The target was a MaoC domain protein dehydratase.

Its sequence: MKFSDKNYFEDLEIDFTYETPAITVSEAHILGFAGLTGDFTDVHVDETFAQEMGFKGRLAHGLLVLGLIDALKNRCLVSFHVVAALNWNWQFSEPVYIGDRLRAKLTIKEKRLTSKGNRGIVTLGIQGINQDENVVQEGTNQIMVLTRP

The starting minibinder: SPKEKAIEELEELGEEVKKAFKGIAGTLEKEGLATPKILQNLFKAYVEVQNAIDDLIDAIAAL

All structures and binding effects described here were inferred by computation, and none was observed in an experiment.

We began with two binder mutations, E29→D and D54→A. E29 lay against the target's F3, hydrogen-bonding to its backbone and to S4, while D54 formed a salt bridge with the target's R75. The pair ranked about level with the start, which remained the running best. The shorter D29 made no lasting contact and A54 only grazed the target, so the contacts did not explain why so little changed.

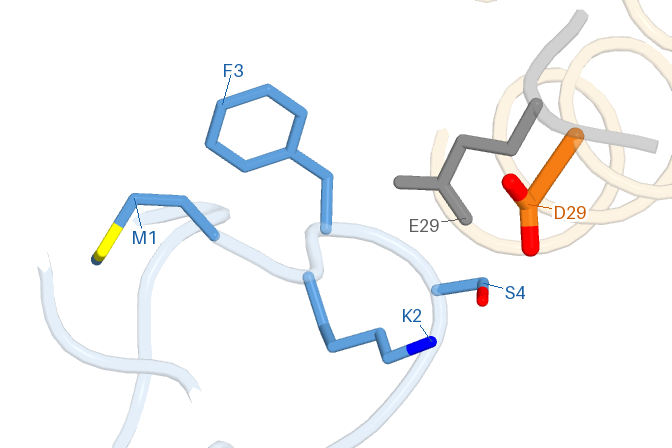
E29→D beside the target's M1, K2, F3 and S4, with the old side chain gray, the new one orange and target residues blue. Only one of the repeated predictions is pictured each time, with dashes for its possible hydrogen bonds; only those that persist from model to model count as bonds in the text.

Round two tried L39→F, at a leucine in the binder's second helix that rested on the target's F3. Predicted binding was essentially unchanged, and leucine stayed. Phenylalanine met the same partner, suggesting that extra bulk added little here.

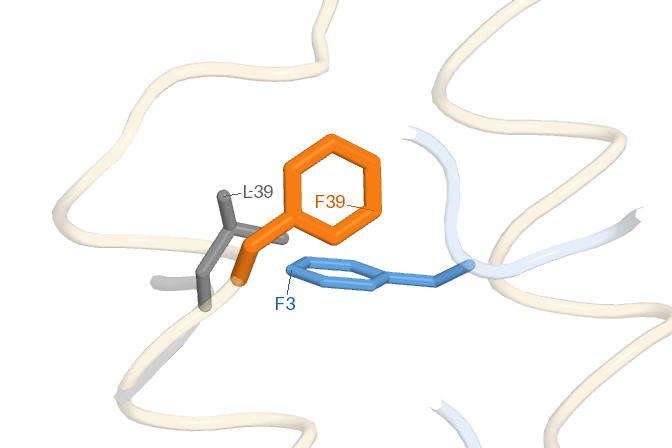
L39→F next to the target's F3.

One helical turn along came F43→H, where the phenylalanine sat among the target's F3, F16, L77 and V78. This design ranked better and became the running best. Histidine touched target residues F3, C76 and L77 and hydrogen-bonded to the backbone of E19, while the binder's Q40 gained a bond to the target's T17 backbone. A ring able both to pack and to satisfy a backbone polar group probably suited this spot.

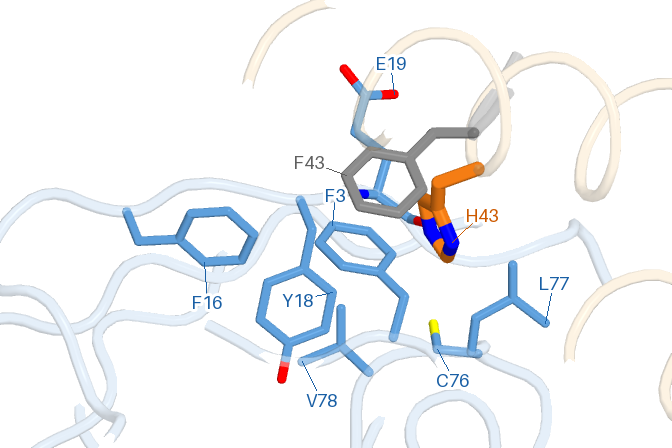
F43→H among target residues including F3, F16, E19 and L77.

Round four combined A25→L, H43→L and N51→D. A25, in the first helix, nestled against the target's F3 and S4, H43 held its bond to target E19, and N51 touched the target's P21 and bonded to the A22 backbone. The predicted effect was strongly negative, and all three were dropped. The binder could no longer be placed reliably. Crowding at 25 or lost hydrogen bonds at 43 and 51 could have been responsible.

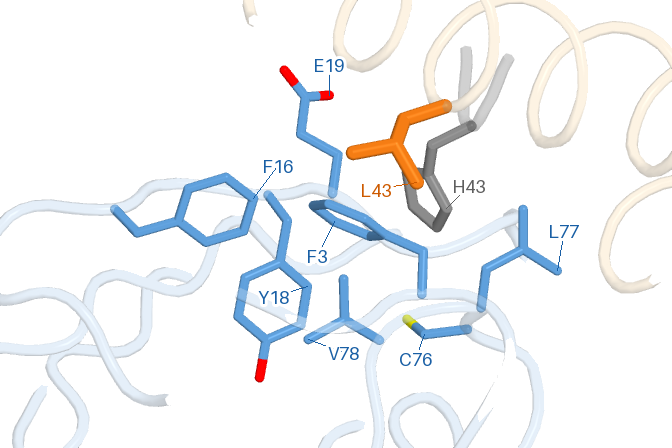
H43→L, with target residues including F3, E19, C76 and L77.

Next was K22→L, at a first-helix lysine that only brushed the target's F3, S4, L77 and S79. The ranking hardly moved, so lysine was retained. Leucine settled against the target's S4 and L77, but closer packing there apparently offered no net benefit.

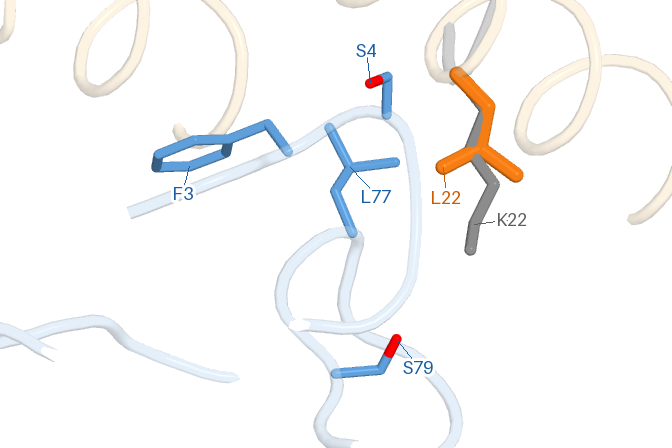
K22→L near the target's F3, S4, L77 and S79.

In round six, Y46→H replaced a second-helix tyrosine that lay across the target's R75, C76 and L77 and hydrogen-bonded to the R75 backbone. The result was a poorer predicted binder and was set aside. H46 reached only L77, and the binder's H43 lost its own contact with that target residue. The smaller, more polar ring probably covered this loop too sparsely.

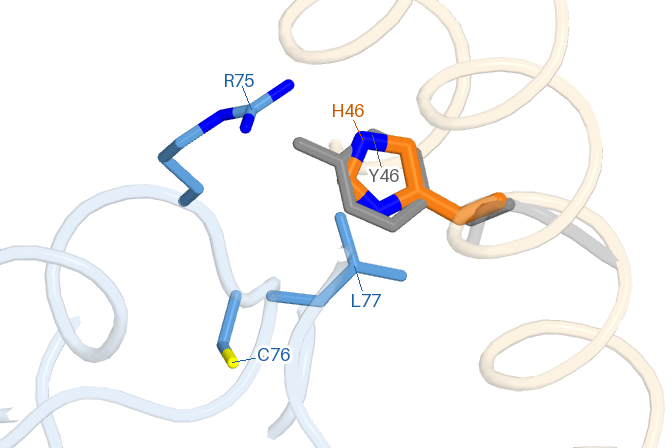
Y46→H alongside the target's R75, C76 and L77.

Then A25→F changed the alanine tucked against the target's F3 and S4. Predicted binding was far weaker, and alanine stayed. No convincing bound arrangement emerged. Both designs with a large residue at 25 had now behaved this way, suggesting room for little more than a methyl group.

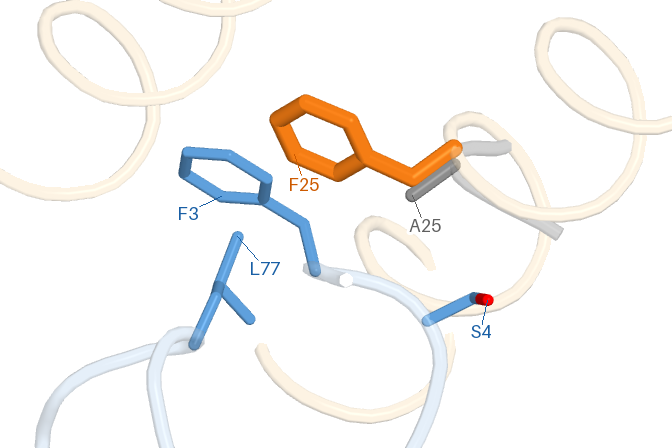
A25→F with the target's F3, S4 and L77.

Round eight made F21→H in the first helix, where phenylalanine leaned on the target's L77. It ranked worse and was not kept. Histidine still touched L77, and the binder's Q50 even gained a hydrogen bond to target R75, so the contacts alone gave no explanation. Perhaps the target's leucine was better matched by a fully nonpolar ring.

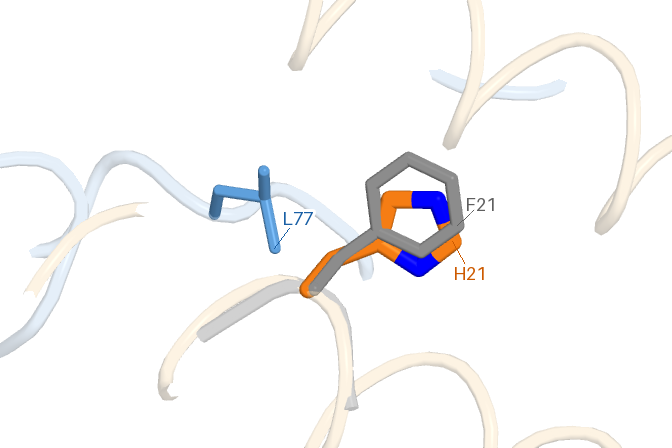
F21→H beside the target's L77.

Three mutations followed together, K18→Y, G26→V and D54→N. K18 hydrogen-bonded to the target's N74 backbone, G26 scarcely reached its S4, and D54 paired with its R75. The predicted effect was neutral, leaving the running best in place. Y18 now lay on target L77 and V26 on target S4, and the binder's K22 gained bonds to the target's backbone at F3 and L77. These gains may have offset the lost N74 bond and salt bridge.

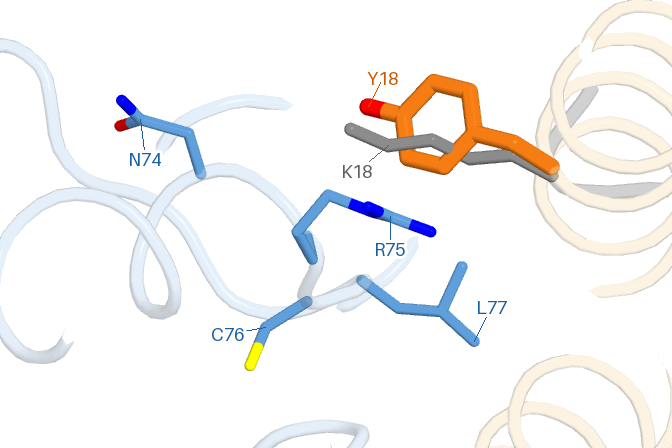
K18→Y near the target's N74, R75, C76 and L77.

Round ten paired F21→P with Q50→N, at residues that rested on the target's L77 and P21, respectively. This was a much poorer predicted binder, and neither mutation survived. Its position on the target became uncertain. Proline removed a ring and, lacking a backbone amide hydrogen, may have disrupted the first helix, although the shortening at 50 could also have contributed.

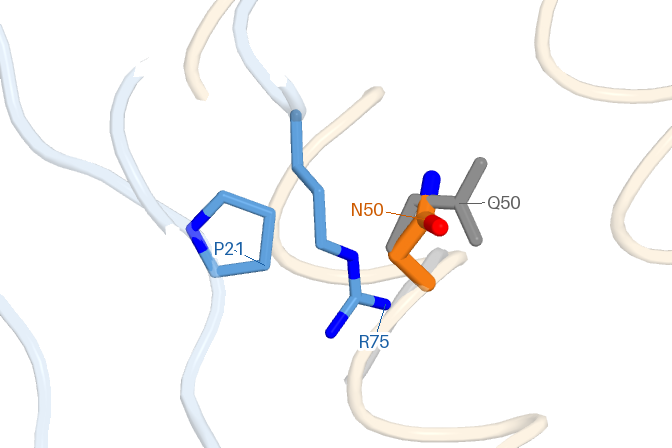
Q50→N with the target's P21 and R75.

The next pair was Y46→F and Q50→D. The tyrosine covered the target's R75 to L77 and bonded to the R75 backbone, while the glutamine touched target P21. Predicted binding grew stronger, making this the running best. F46 gave up the hydrogen bond but kept all three packing partners, and D50 added a salt bridge to target R75 while staying on P21. Preserved ring coverage plus a new charge pair plausibly explained the gain, though neither mutation was tested alone.

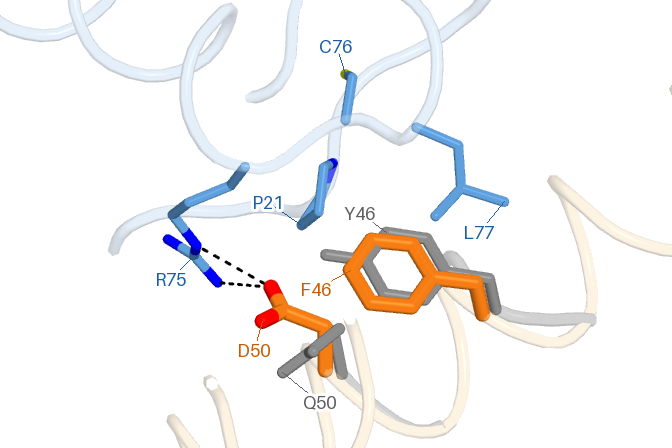
Y46→F and Q50→D beside the target's P21, R75, C76 and L77.

Round twelve brought K18→M, V47→I and D54→S. K18 bonded to the target's N74 backbone, V47 sat on its T20 and P21, and D54 lay against its R75 in a salt bridge. The predicted effect was positive, and all three entered the running best. M18 traded the hydrogen bond for packing against target R75, I47 extended its reach to target E19, and S54 made only glancing contact. Added nonpolar contact may have outweighed the polar losses, especially with the binder's D50 already pairing with that arginine.

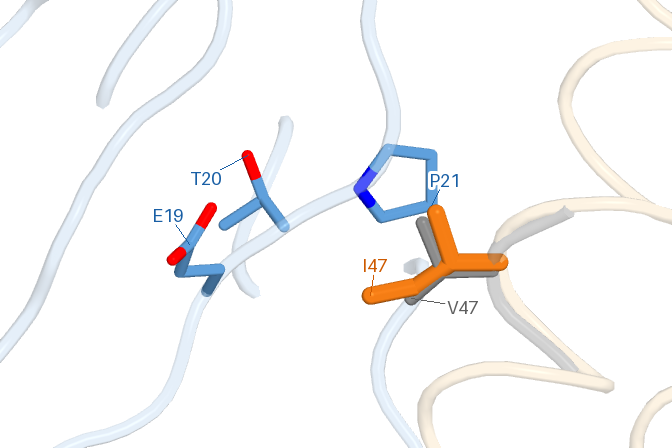
V47→I against the target's E19, T20 and P21.

S54→D then put aspartate back where serine had been skimming the target's A22 and R75. The design ranked neither better nor worse, and serine remained. Both the packing and the salt bridge with target R75 returned, which suggested that an acid at 54 was dispensable.

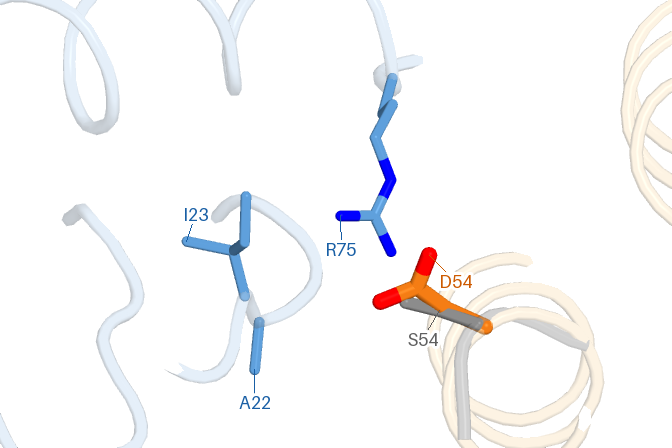
S54→D near the target's A22, I23 and R75.

In round fourteen the mutations were E29→L, S54→N and D55→V. E29 hydrogen-bonded to the target's S4 and F3 backbone, S54 was hardly engaged, and D55 formed a salt bridge with target R101. The trio ranked far worse and was discarded. L29 found no stable partner, while N54 and V55 merely grazed the target. Earlier changes at 29 and 54 had been tolerated in combinations, which cast suspicion on losing the R101 bridge, but leucine at 29 was also new.

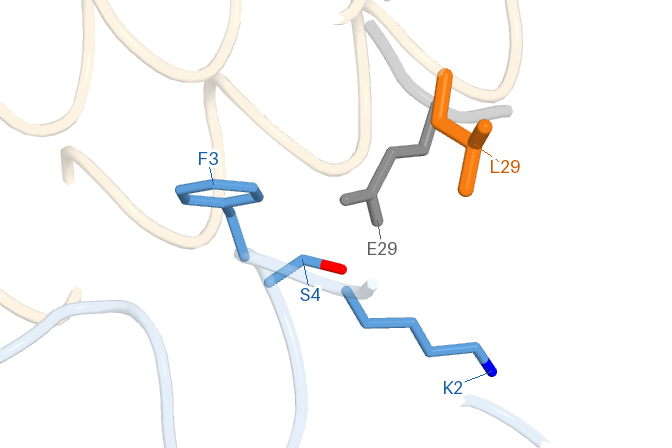
E29→L with the target's K2, F3 and S4.

Back in the first helix, G26→S altered a glycine in faint contact with the target's S4. Predicted binding held steady, and glycine was kept. Serine engaged S4 just as lightly, consistent with a peripheral position, although the binder's M18 picked up a contact with target C76.

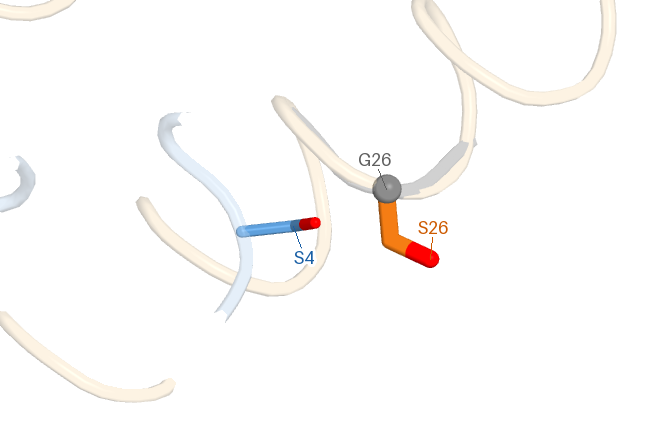
G26→S next to the target's S4.

Round sixteen introduced M18→R, L39→K and L42→P. M18 lay along the target's R75, L39 met its F3, and L42 just brushed its L77. Predicted binding weakened sharply, so none was adopted. R18 made only light contact, and K39 left F3 for a salt bridge with target E13. The binder's Q40 and H43 also found new contacts, hinting at a shifted second helix. Charges replacing nonpolar packing and a proline within the helix were both plausible causes.

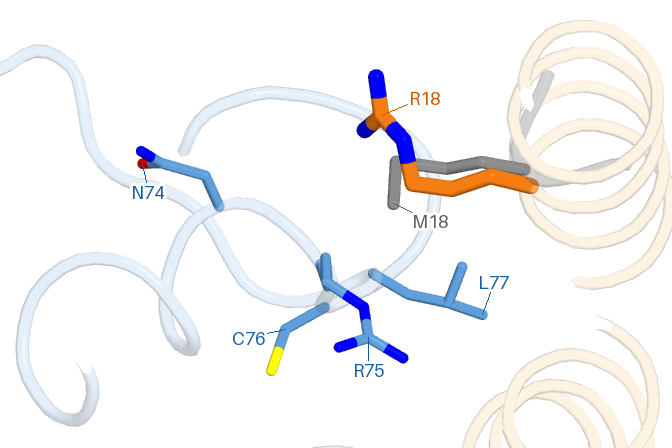
M18→R alongside the target's N74, R75, C76 and L77.

Another round combined K22→E, F46→Y and N51→K. By now K22 rested on the target's S4 and L77, F46 covered its R75 to L77, and N51 touched its P21 and bonded to its A22 backbone. The predicted effect was heavily negative, and the running best stood. No trustworthy placement of the binder was found. Tyrosine had served at 46 before, so the likelier causes were the charge reversal at 22 or the long, positive lysine replacing a backbone-bonding asparagine.

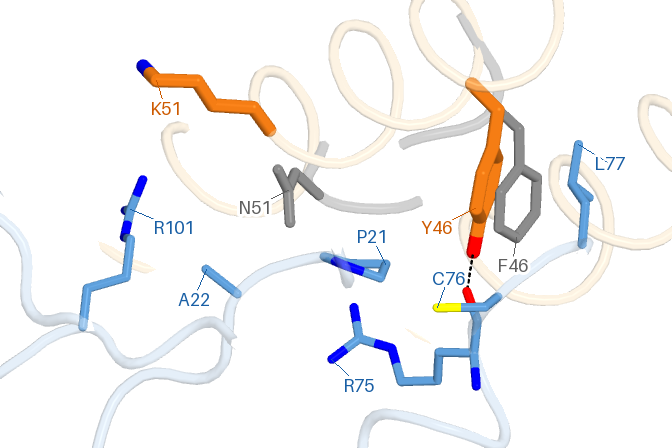
F46→Y and N51→K with target residues including P21, A22, R75 and R101.

Round eighteen tested L42→P alone, at the leucine that only skirted the target's L77. It gave a poorer predicted binder and was not retained. Proline kept the same marginal contact, so the cost probably came from distorting the second helix next to the binder's H43.

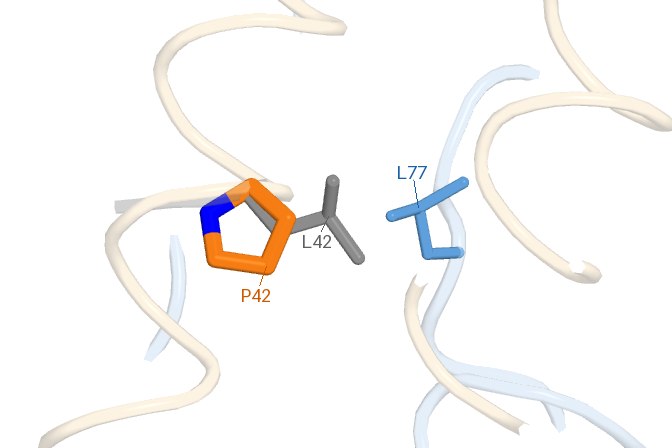
L42→P beside the target's L77.

The best design overall was therefore the one from round twelve, carrying K18→M, F43→H, Y46→F, V47→I, Q50→D and D54→S. It ranked far better than the start, and its interface was predicted with confidence.

Its sequence: SPKEKAIEELEELGEEVMKAFKGIAGTLEKEGLATPKILQNLHKAFIEVDNAISDLIDAIAAL

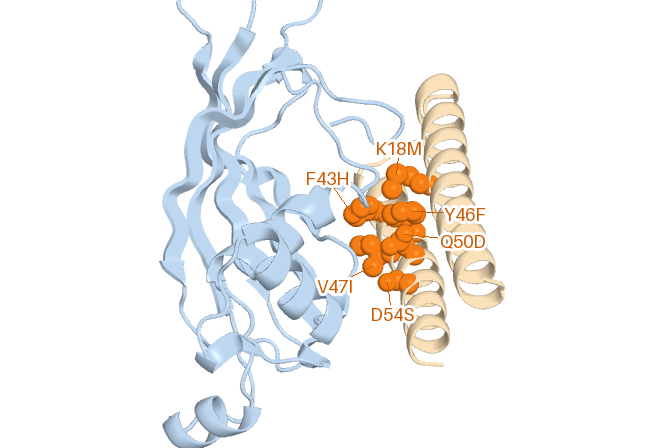
The whole final complex, with the target pale blue, the binder pale orange and side chains that differ from the start as orange spheres.

What, then, did this target want from a binder? The predictions favored nonpolar cover for the target's F3 and its R75 to L77 loop, supplied by phenylalanines at binder positions 21 and 46, leucine or phenylalanine at 39, and a small alanine at 25. At 43 they preferred histidine, which packed while bonding to the target's backbone and was the only improvement isolated as a single mutation. Methionine at 18 and isoleucine at 47 extended the packing as part of a favored combination.

Around that core, the favored design placed aspartates at 50 and 55 opposite the target's R75 and R101, and used asparagine at 51 and glutamate at 29 for hydrogen bonds to the target's backbone. Binder positions 26 and 54 appeared forgiving. The predictions argued against bulk at 25, histidine at 21 or 46, and proline within the helices. Less certainly, because those mutations came in groups, they also disfavored arginine at 18, glutamate at 22, lysine at 39, a charge at 51 and loss of the acid at 55.